The target is a four helix bundle protein from the Patescibacteria group.

Target sequence: MFRFEELIVYQDALDLIDSVYNYTRKWPREELFGLTDQFKRASVSIALNIAEGTSRGTKEFLHFLDLARGSCYECVAVITIAKRRQLIDEKEFLECSEQIEKIARKISALKKSLRSTMNDERSTINHKL

Starting minibinder sequence: MFDKDEAKDIVKQIKKLLKEKDKDAIDVALDLLKFIAEDYVDDLVGSKDFEEVVEELLQYFPNDKILQDVERRIRR

Structure prediction before any mutation:
Amino acid sequence: MFRFEELIVYQDALDLIDSVYNYTRKWPREELFGLTDQFKRASVSIALNIAEGTSRGTKEFLHFLDLARGSCYECVAVITIAKRRQLIDEKEFLECSEQIEKIARKISALKKSLRSTMNDERSTINHKL
Amino acid sequence: MFDKDEAKDIVKQIKKLLKEKDKDAIDVALDLLKFIAEDYVDDLVGSKDFEEVVEELLQYFPNDKILQDVERRIRR
């Protein structure tokens, strides 16, 4: 079993992907290669970037967490568009938005914790020499 | 992935997160522990900070298999 499979943030991303597939099931077929495709790709990218980042060192993990967080923002943009096009209702929008925001908050907390270990004043001073 | 000094710093970040007493912060604390556990448990055995964060996380996640394995390695 790979380490990323046990991460709660990864499992949250998988749950979001399930939600995305459920929401988009009823969307018009003309969205299949448009907004539906965009939403599925953005949600999948969150999980994939978290997983890939765990195979890397700290600096690279921060980079993949940045990419995952960007994909969260893309998901918010998509559901905002979907709501304006009446593809989802207000309740669906709020539920999905909260699900995405939870993931983004956890990614930001992970990044903050990891950046704190890289910005250690003693470690930075030693590397400057 | 991490060096030994970075792993010790991660333990301190876990302690900060656990003090927040917030569900999302506790989830992140567990994810950080799991992130360092595969490579650095043996280097961290004997550290009171590490043993305290593992004990506290087990209170929140008593059935987590990674935490249970880490606790067994501490007791060796």

All structures and outcomes described here are computed predictions, plausible but not verified by measurement.

The first design carries D9F, and its predicted binding outcome against the starting sequence is a wash. On the binder's first helix, D9 rests against target T117. The phenylalanine keeps that contact and reaches target D120, while small contacts elsewhere come and go. An aromatic ring seems to add little here, so the starting sequence remains the current lead.

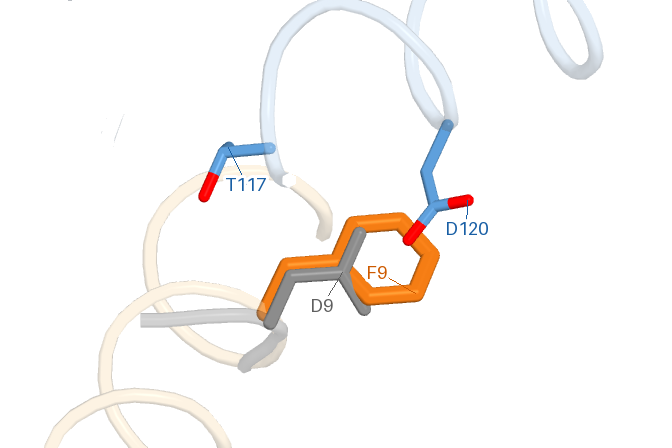
D9F is shown beside target T117 and D120, with the old side chain in gray, the new one in orange and target residues in blue. Dashes in these pictures mark polar contacts in a single prediction; the text goes by what most predictions agree on, which may be fewer bonds.

Q13Y leaves the design a far weaker binder in the prediction. Q13, also on the first helix, lies against target S113 and S116. Tyrosine keeps S113 but trades S116 for K112. The rigid ring may fit poorly beside the small serines, although this modest exchange does not fully explain so large a loss.

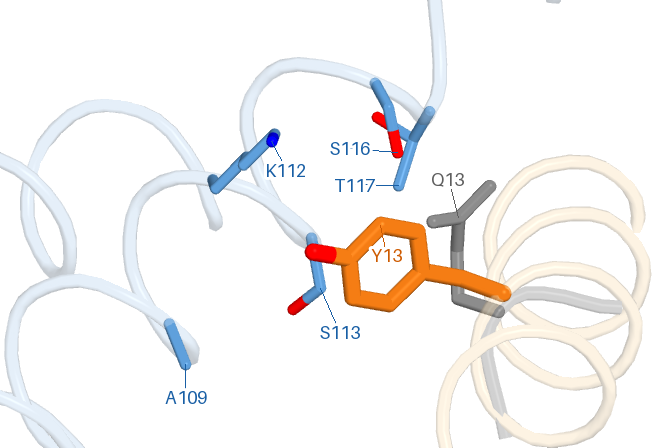
Q13Y is shown with target K112, S113 and S116.

V28W is evaluated for its modelled effect on binding, and the call is strongly unfavorable. V28, on the binder's second helix, nestles among target K106, A109 and L110. With tryptophan there, the binder cannot be placed reliably on the target. The likely reason is that a space suited to valine has no room for a double ring.

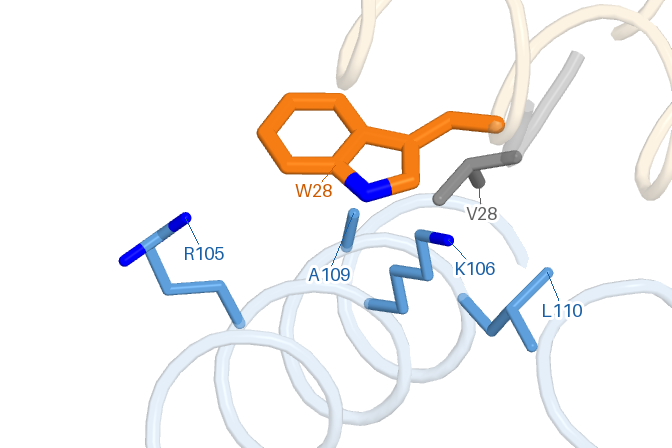
V28W is shown with target K106, A109 and L110.

Predicted affinity for the D27Y variant goes down sharply. D27, on the second helix, touches target I8 and forms a salt bridge with target K106. Tyrosine still touches both but has no charge to pair with the lysine, and binder M1 and F2 lose contacts too. Bulk appears to be a poor substitute for the acid.

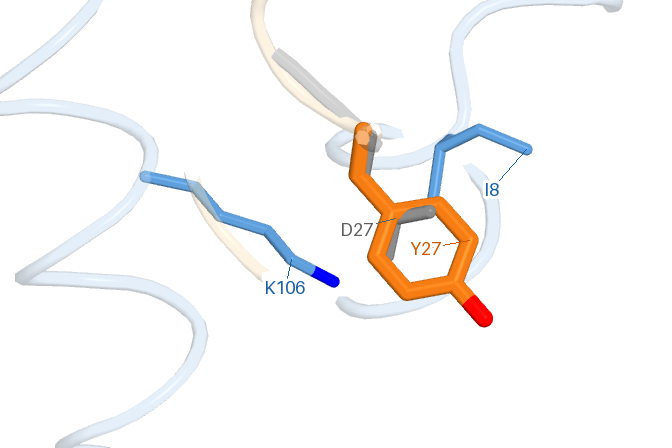
D27Y is shown with target I8 and K106.

If the binder is given E6M/K65R, it will likely bind the target better. On the first helix, binder E6 only grazes target T58, T117 and M118, whereas the flexible, nonpolar methionine settles against T58. On the fourth helix, K65 has no lasting partner, whereas arginine forms a salt bridge with target E6. Either replacement could be responsible, and both are carried forward in the current lead.

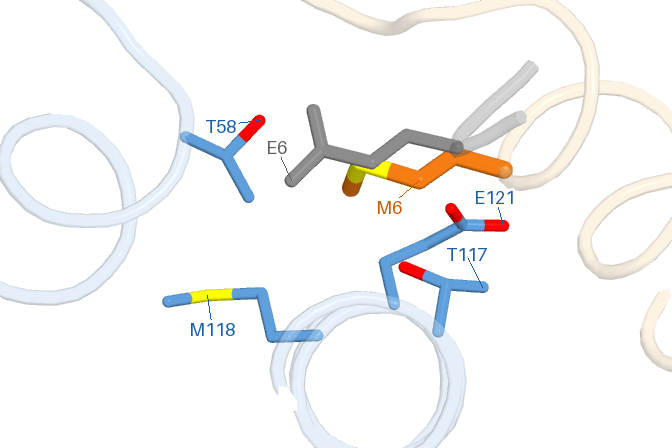
The binder's E6M replacement is shown with target T58, T117 and M118.

The predicted binding outcome for I10T/V28W, compared with the current lead, is a large loss. Binder I10 normally leans on target T117 from the first helix, and V28 fits against target K106, A109 and L110, but this design has no dependable bound arrangement. V28W has the same effect alone, so the tryptophan is probably enough to explain it.

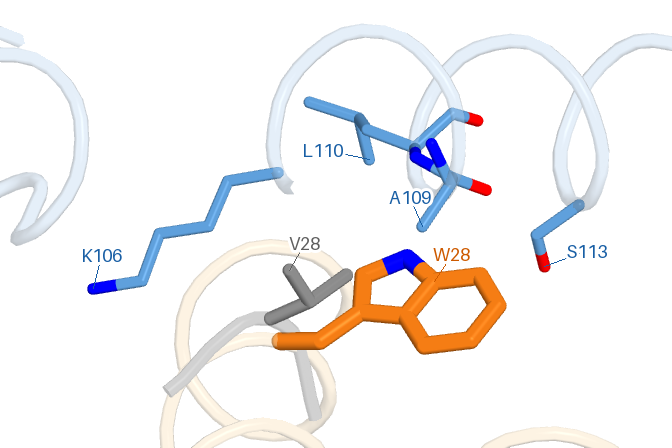
V28W is shown with target K106, A109, L110 and S113.

D24E/D31E is expected to leave the design a much weaker binder. On the second helix, D24 forms salt bridges with target R105 and K106, while D31 lies against target L7 and I8 and hydrogen bonds to the backbone of I8 and V9. Glutamate preserves each charge but adds a carbon, and the binder's placement becomes uncertain. Reach evidently matters at one or both positions, perhaps because backbone hydrogen bonds demand precise geometry.

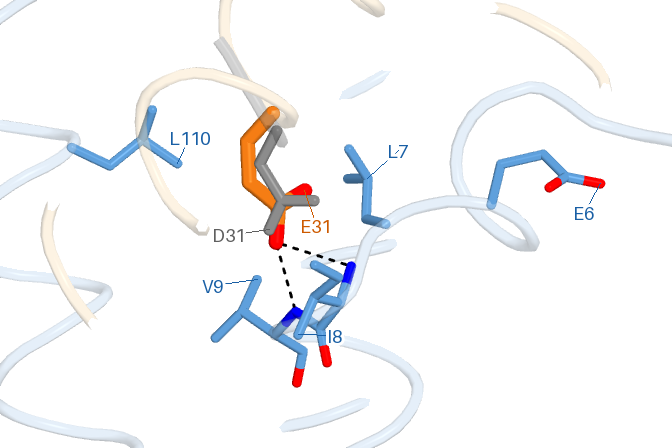
D31E is shown with target L7, I8 and V9.

When D5N is evaluated for its predicted effect on binding, the call is neutral. D5, on the first helix, sits near the like charge of target E121. Asparagine removes that charge but makes no stable contact of its own. Any repulsion it relieves is probably minor, and the current lead keeps D5.

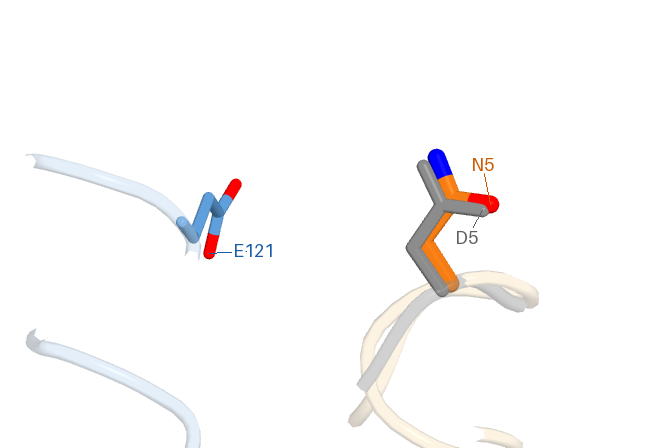
D5N is shown with target E121.

Predicted affinity for the Q13T/D31Y variant falls steeply. In the current lead, Q13 touches target S113 and D31 holds the backbone of target I8 and V9. The variant yields no trustworthy complex. Tyrosine is unlikely to reproduce the hydrogen bonds of a compact carboxylate, although the shorter threonine may share the blame.

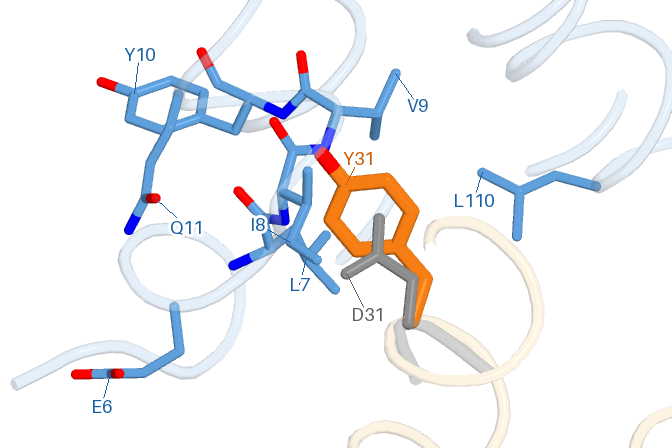
D31Y, laid onto the earlier design's pose, is shown with target L7, I8 and V9.

Given D9E/R65M, the binder will likely bind the target about as well as before. Glutamate at position 9 keeps the contact with target T117 and no longer sits close to the acidic D120 and E121. Methionine at position 65 gives up the salt bridge with target E6. These effects may cancel or may both be small, and neither replacement is kept.

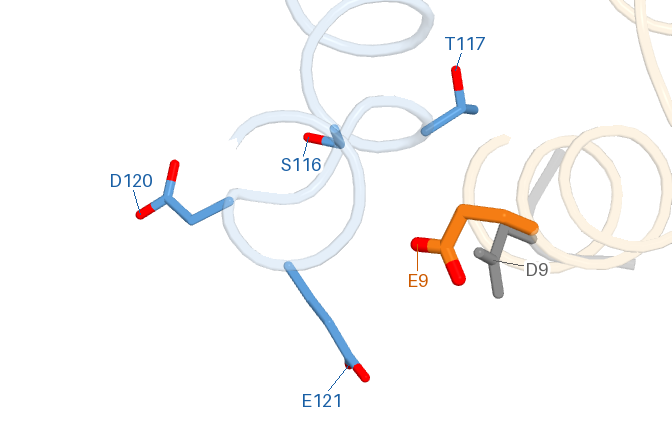
D9E is shown with target T117, D120 and E121.

For D5N/D31Y, the computed binding outcome against the current lead is a heavy loss. Binder D5 merely lies near target E121, whereas D31 bonds to the target backbone, and again no reliable complex emerges. Since D5N alone is neutral, the result points to the exchange of D31 for a bulky ring.

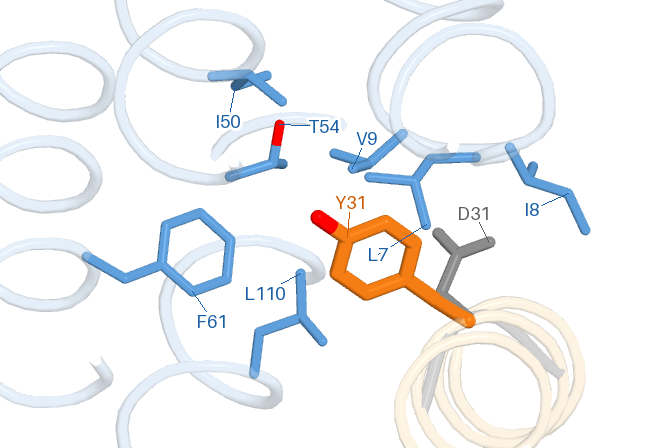
D31Y, overlaid on the earlier design's pose, is shown with target L7, I8, V9 and L110.

D5K/K34E leaves the design a far weaker binder, as modelled. Lysine at position 5 offers target E121 an opposite charge but hardly reaches it. K34, on the second helix, lies along target E6 and hydrogen bonds to its backbone, whereas glutamate loses that bond and only brushes target R3, E6 and L7. Binder D64 also ends up near target E6. Putting an acid in place of a hydrogen bond donor beside this glutamate is the likelier cause, though K34E is not tested alone.

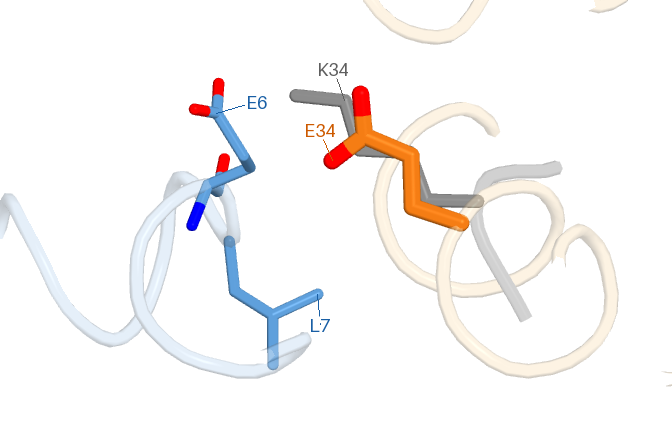
K34E is shown with target E6 and L7.

I10T/R65K is evaluated for its effect on binding, and the predicted call is unfavorable. Threonine, smaller and more polar than isoleucine, retains little of the contact with target T117. Lysine at position 65 loses the salt bridge to target E6. Because D9E/R65M loses that bridge without apparent cost, poorer packing at position 10 is the more plausible explanation.

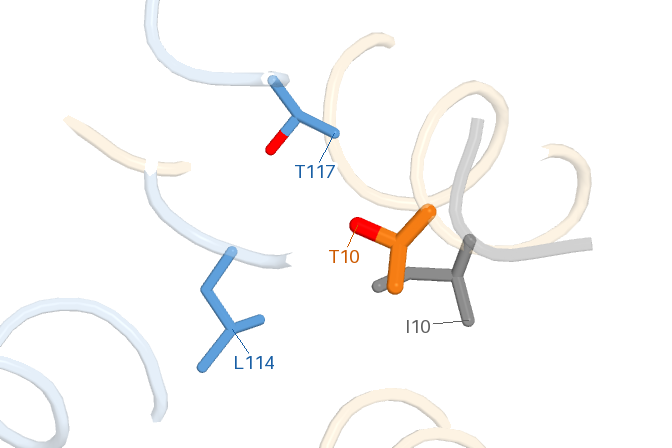
I10T is shown with target L114 and T117.

Predicted affinity for the F35L variant goes up. On the second helix, F35 contacts target R3, L7, T54 and F61, and its backbone hydrogen bonds to R3. Leucine keeps that bond and the hydrophobic contacts with L7 and F61, while binder M1 gains a contact with target G57. The smaller side chain may seat more comfortably, though the contacts alone do not establish why. F35L joins E6M/K65R in the current lead.

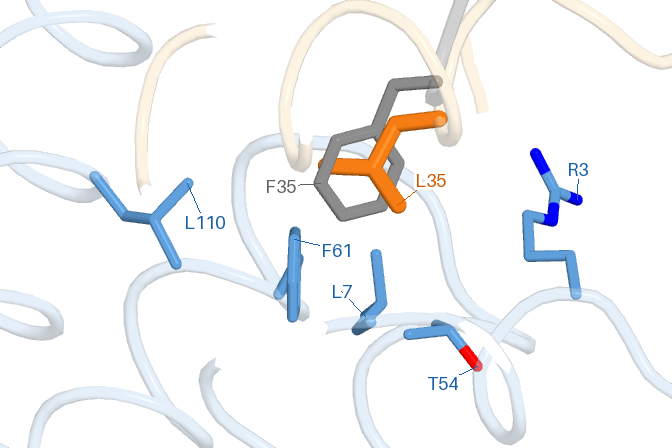
F35L is shown with target R3, L7, T54 and F61.

If the binder is given D5E, it will likely bind the target no differently. Neither aspartate nor the longer glutamate holds a contact with the target in this background. As with D5N, position 5 appears peripheral, and the replacement is not kept.

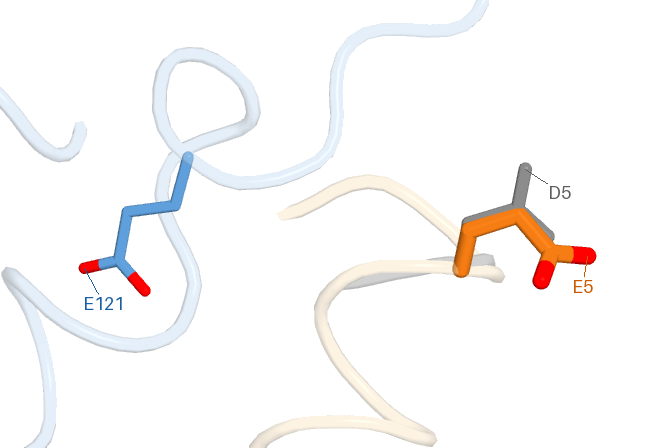
D5E is shown with target E121.

The predicted binding outcome for R65P, with the current lead as the point of comparison, is a wash. Proline loses the salt bridge to target E6 and makes no lasting contact in its place. It often disrupts helices, but may be tolerated here near the start of the fourth helix. The bridge thus looks dispensable, which suggests, without proving, that E6M supplies most of the gain from E6M/K65R. The current lead retains R65.

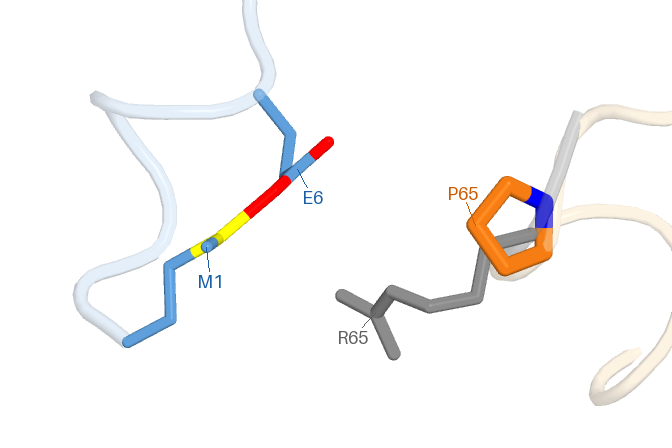
R65P is shown with target M1 and E6.

The best design overall carries E6M/F35L/K65R. It is predicted to bind far better than the starting sequence, and its interface is modelled with confidence.

Final sequence: MFDKDMAKDIVKQIKKLLKEKDKDAIDVALDLLKLIAEDYVDDLVGSKDFEEVVEELLQYFPNDRILQDVERRIRR

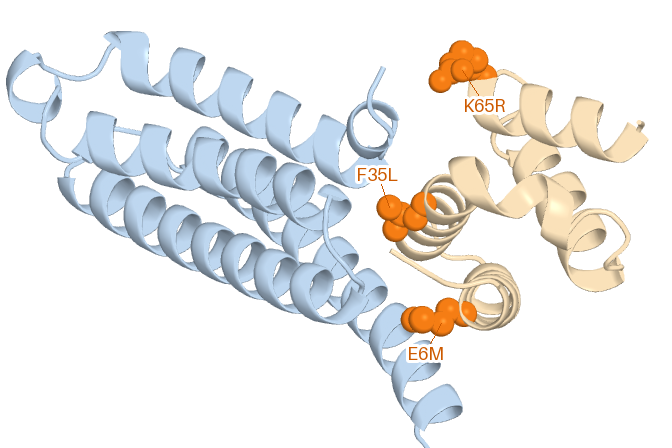
The final complex is shown with the target in pale blue, the binder in pale orange and the E6M/F35L/K65R side chains as orange spheres.

The predictions favor a binder whose second helix meets this target with compact side chains and well-placed charges. That means a small hydrophobic residue at position 28 against target A109 and L110, and leucine over phenylalanine at 35 against target L7 and F61. They favor aspartate at 27 for target K106 and at 31 for the backbone of target I8 and V9. On the less direct evidence of paired replacements, they also favor aspartate at 24 near target R105 and lysine at 34 beside target E6.

On the first helix, the predictions prefer glutamine to tyrosine at 13, and probably favor nonpolar packing from methionine at 6 and isoleucine at 10 against target T58 and T117, respectively. Binder positions 5, 9 and 65 appear tolerant. The changes to avoid are large aromatic rings at 13, 27, 28 and 31, lengthening the acids at 24 and 31 together, and, most likely, reversing the charge at 34 or placing a small polar residue at 10.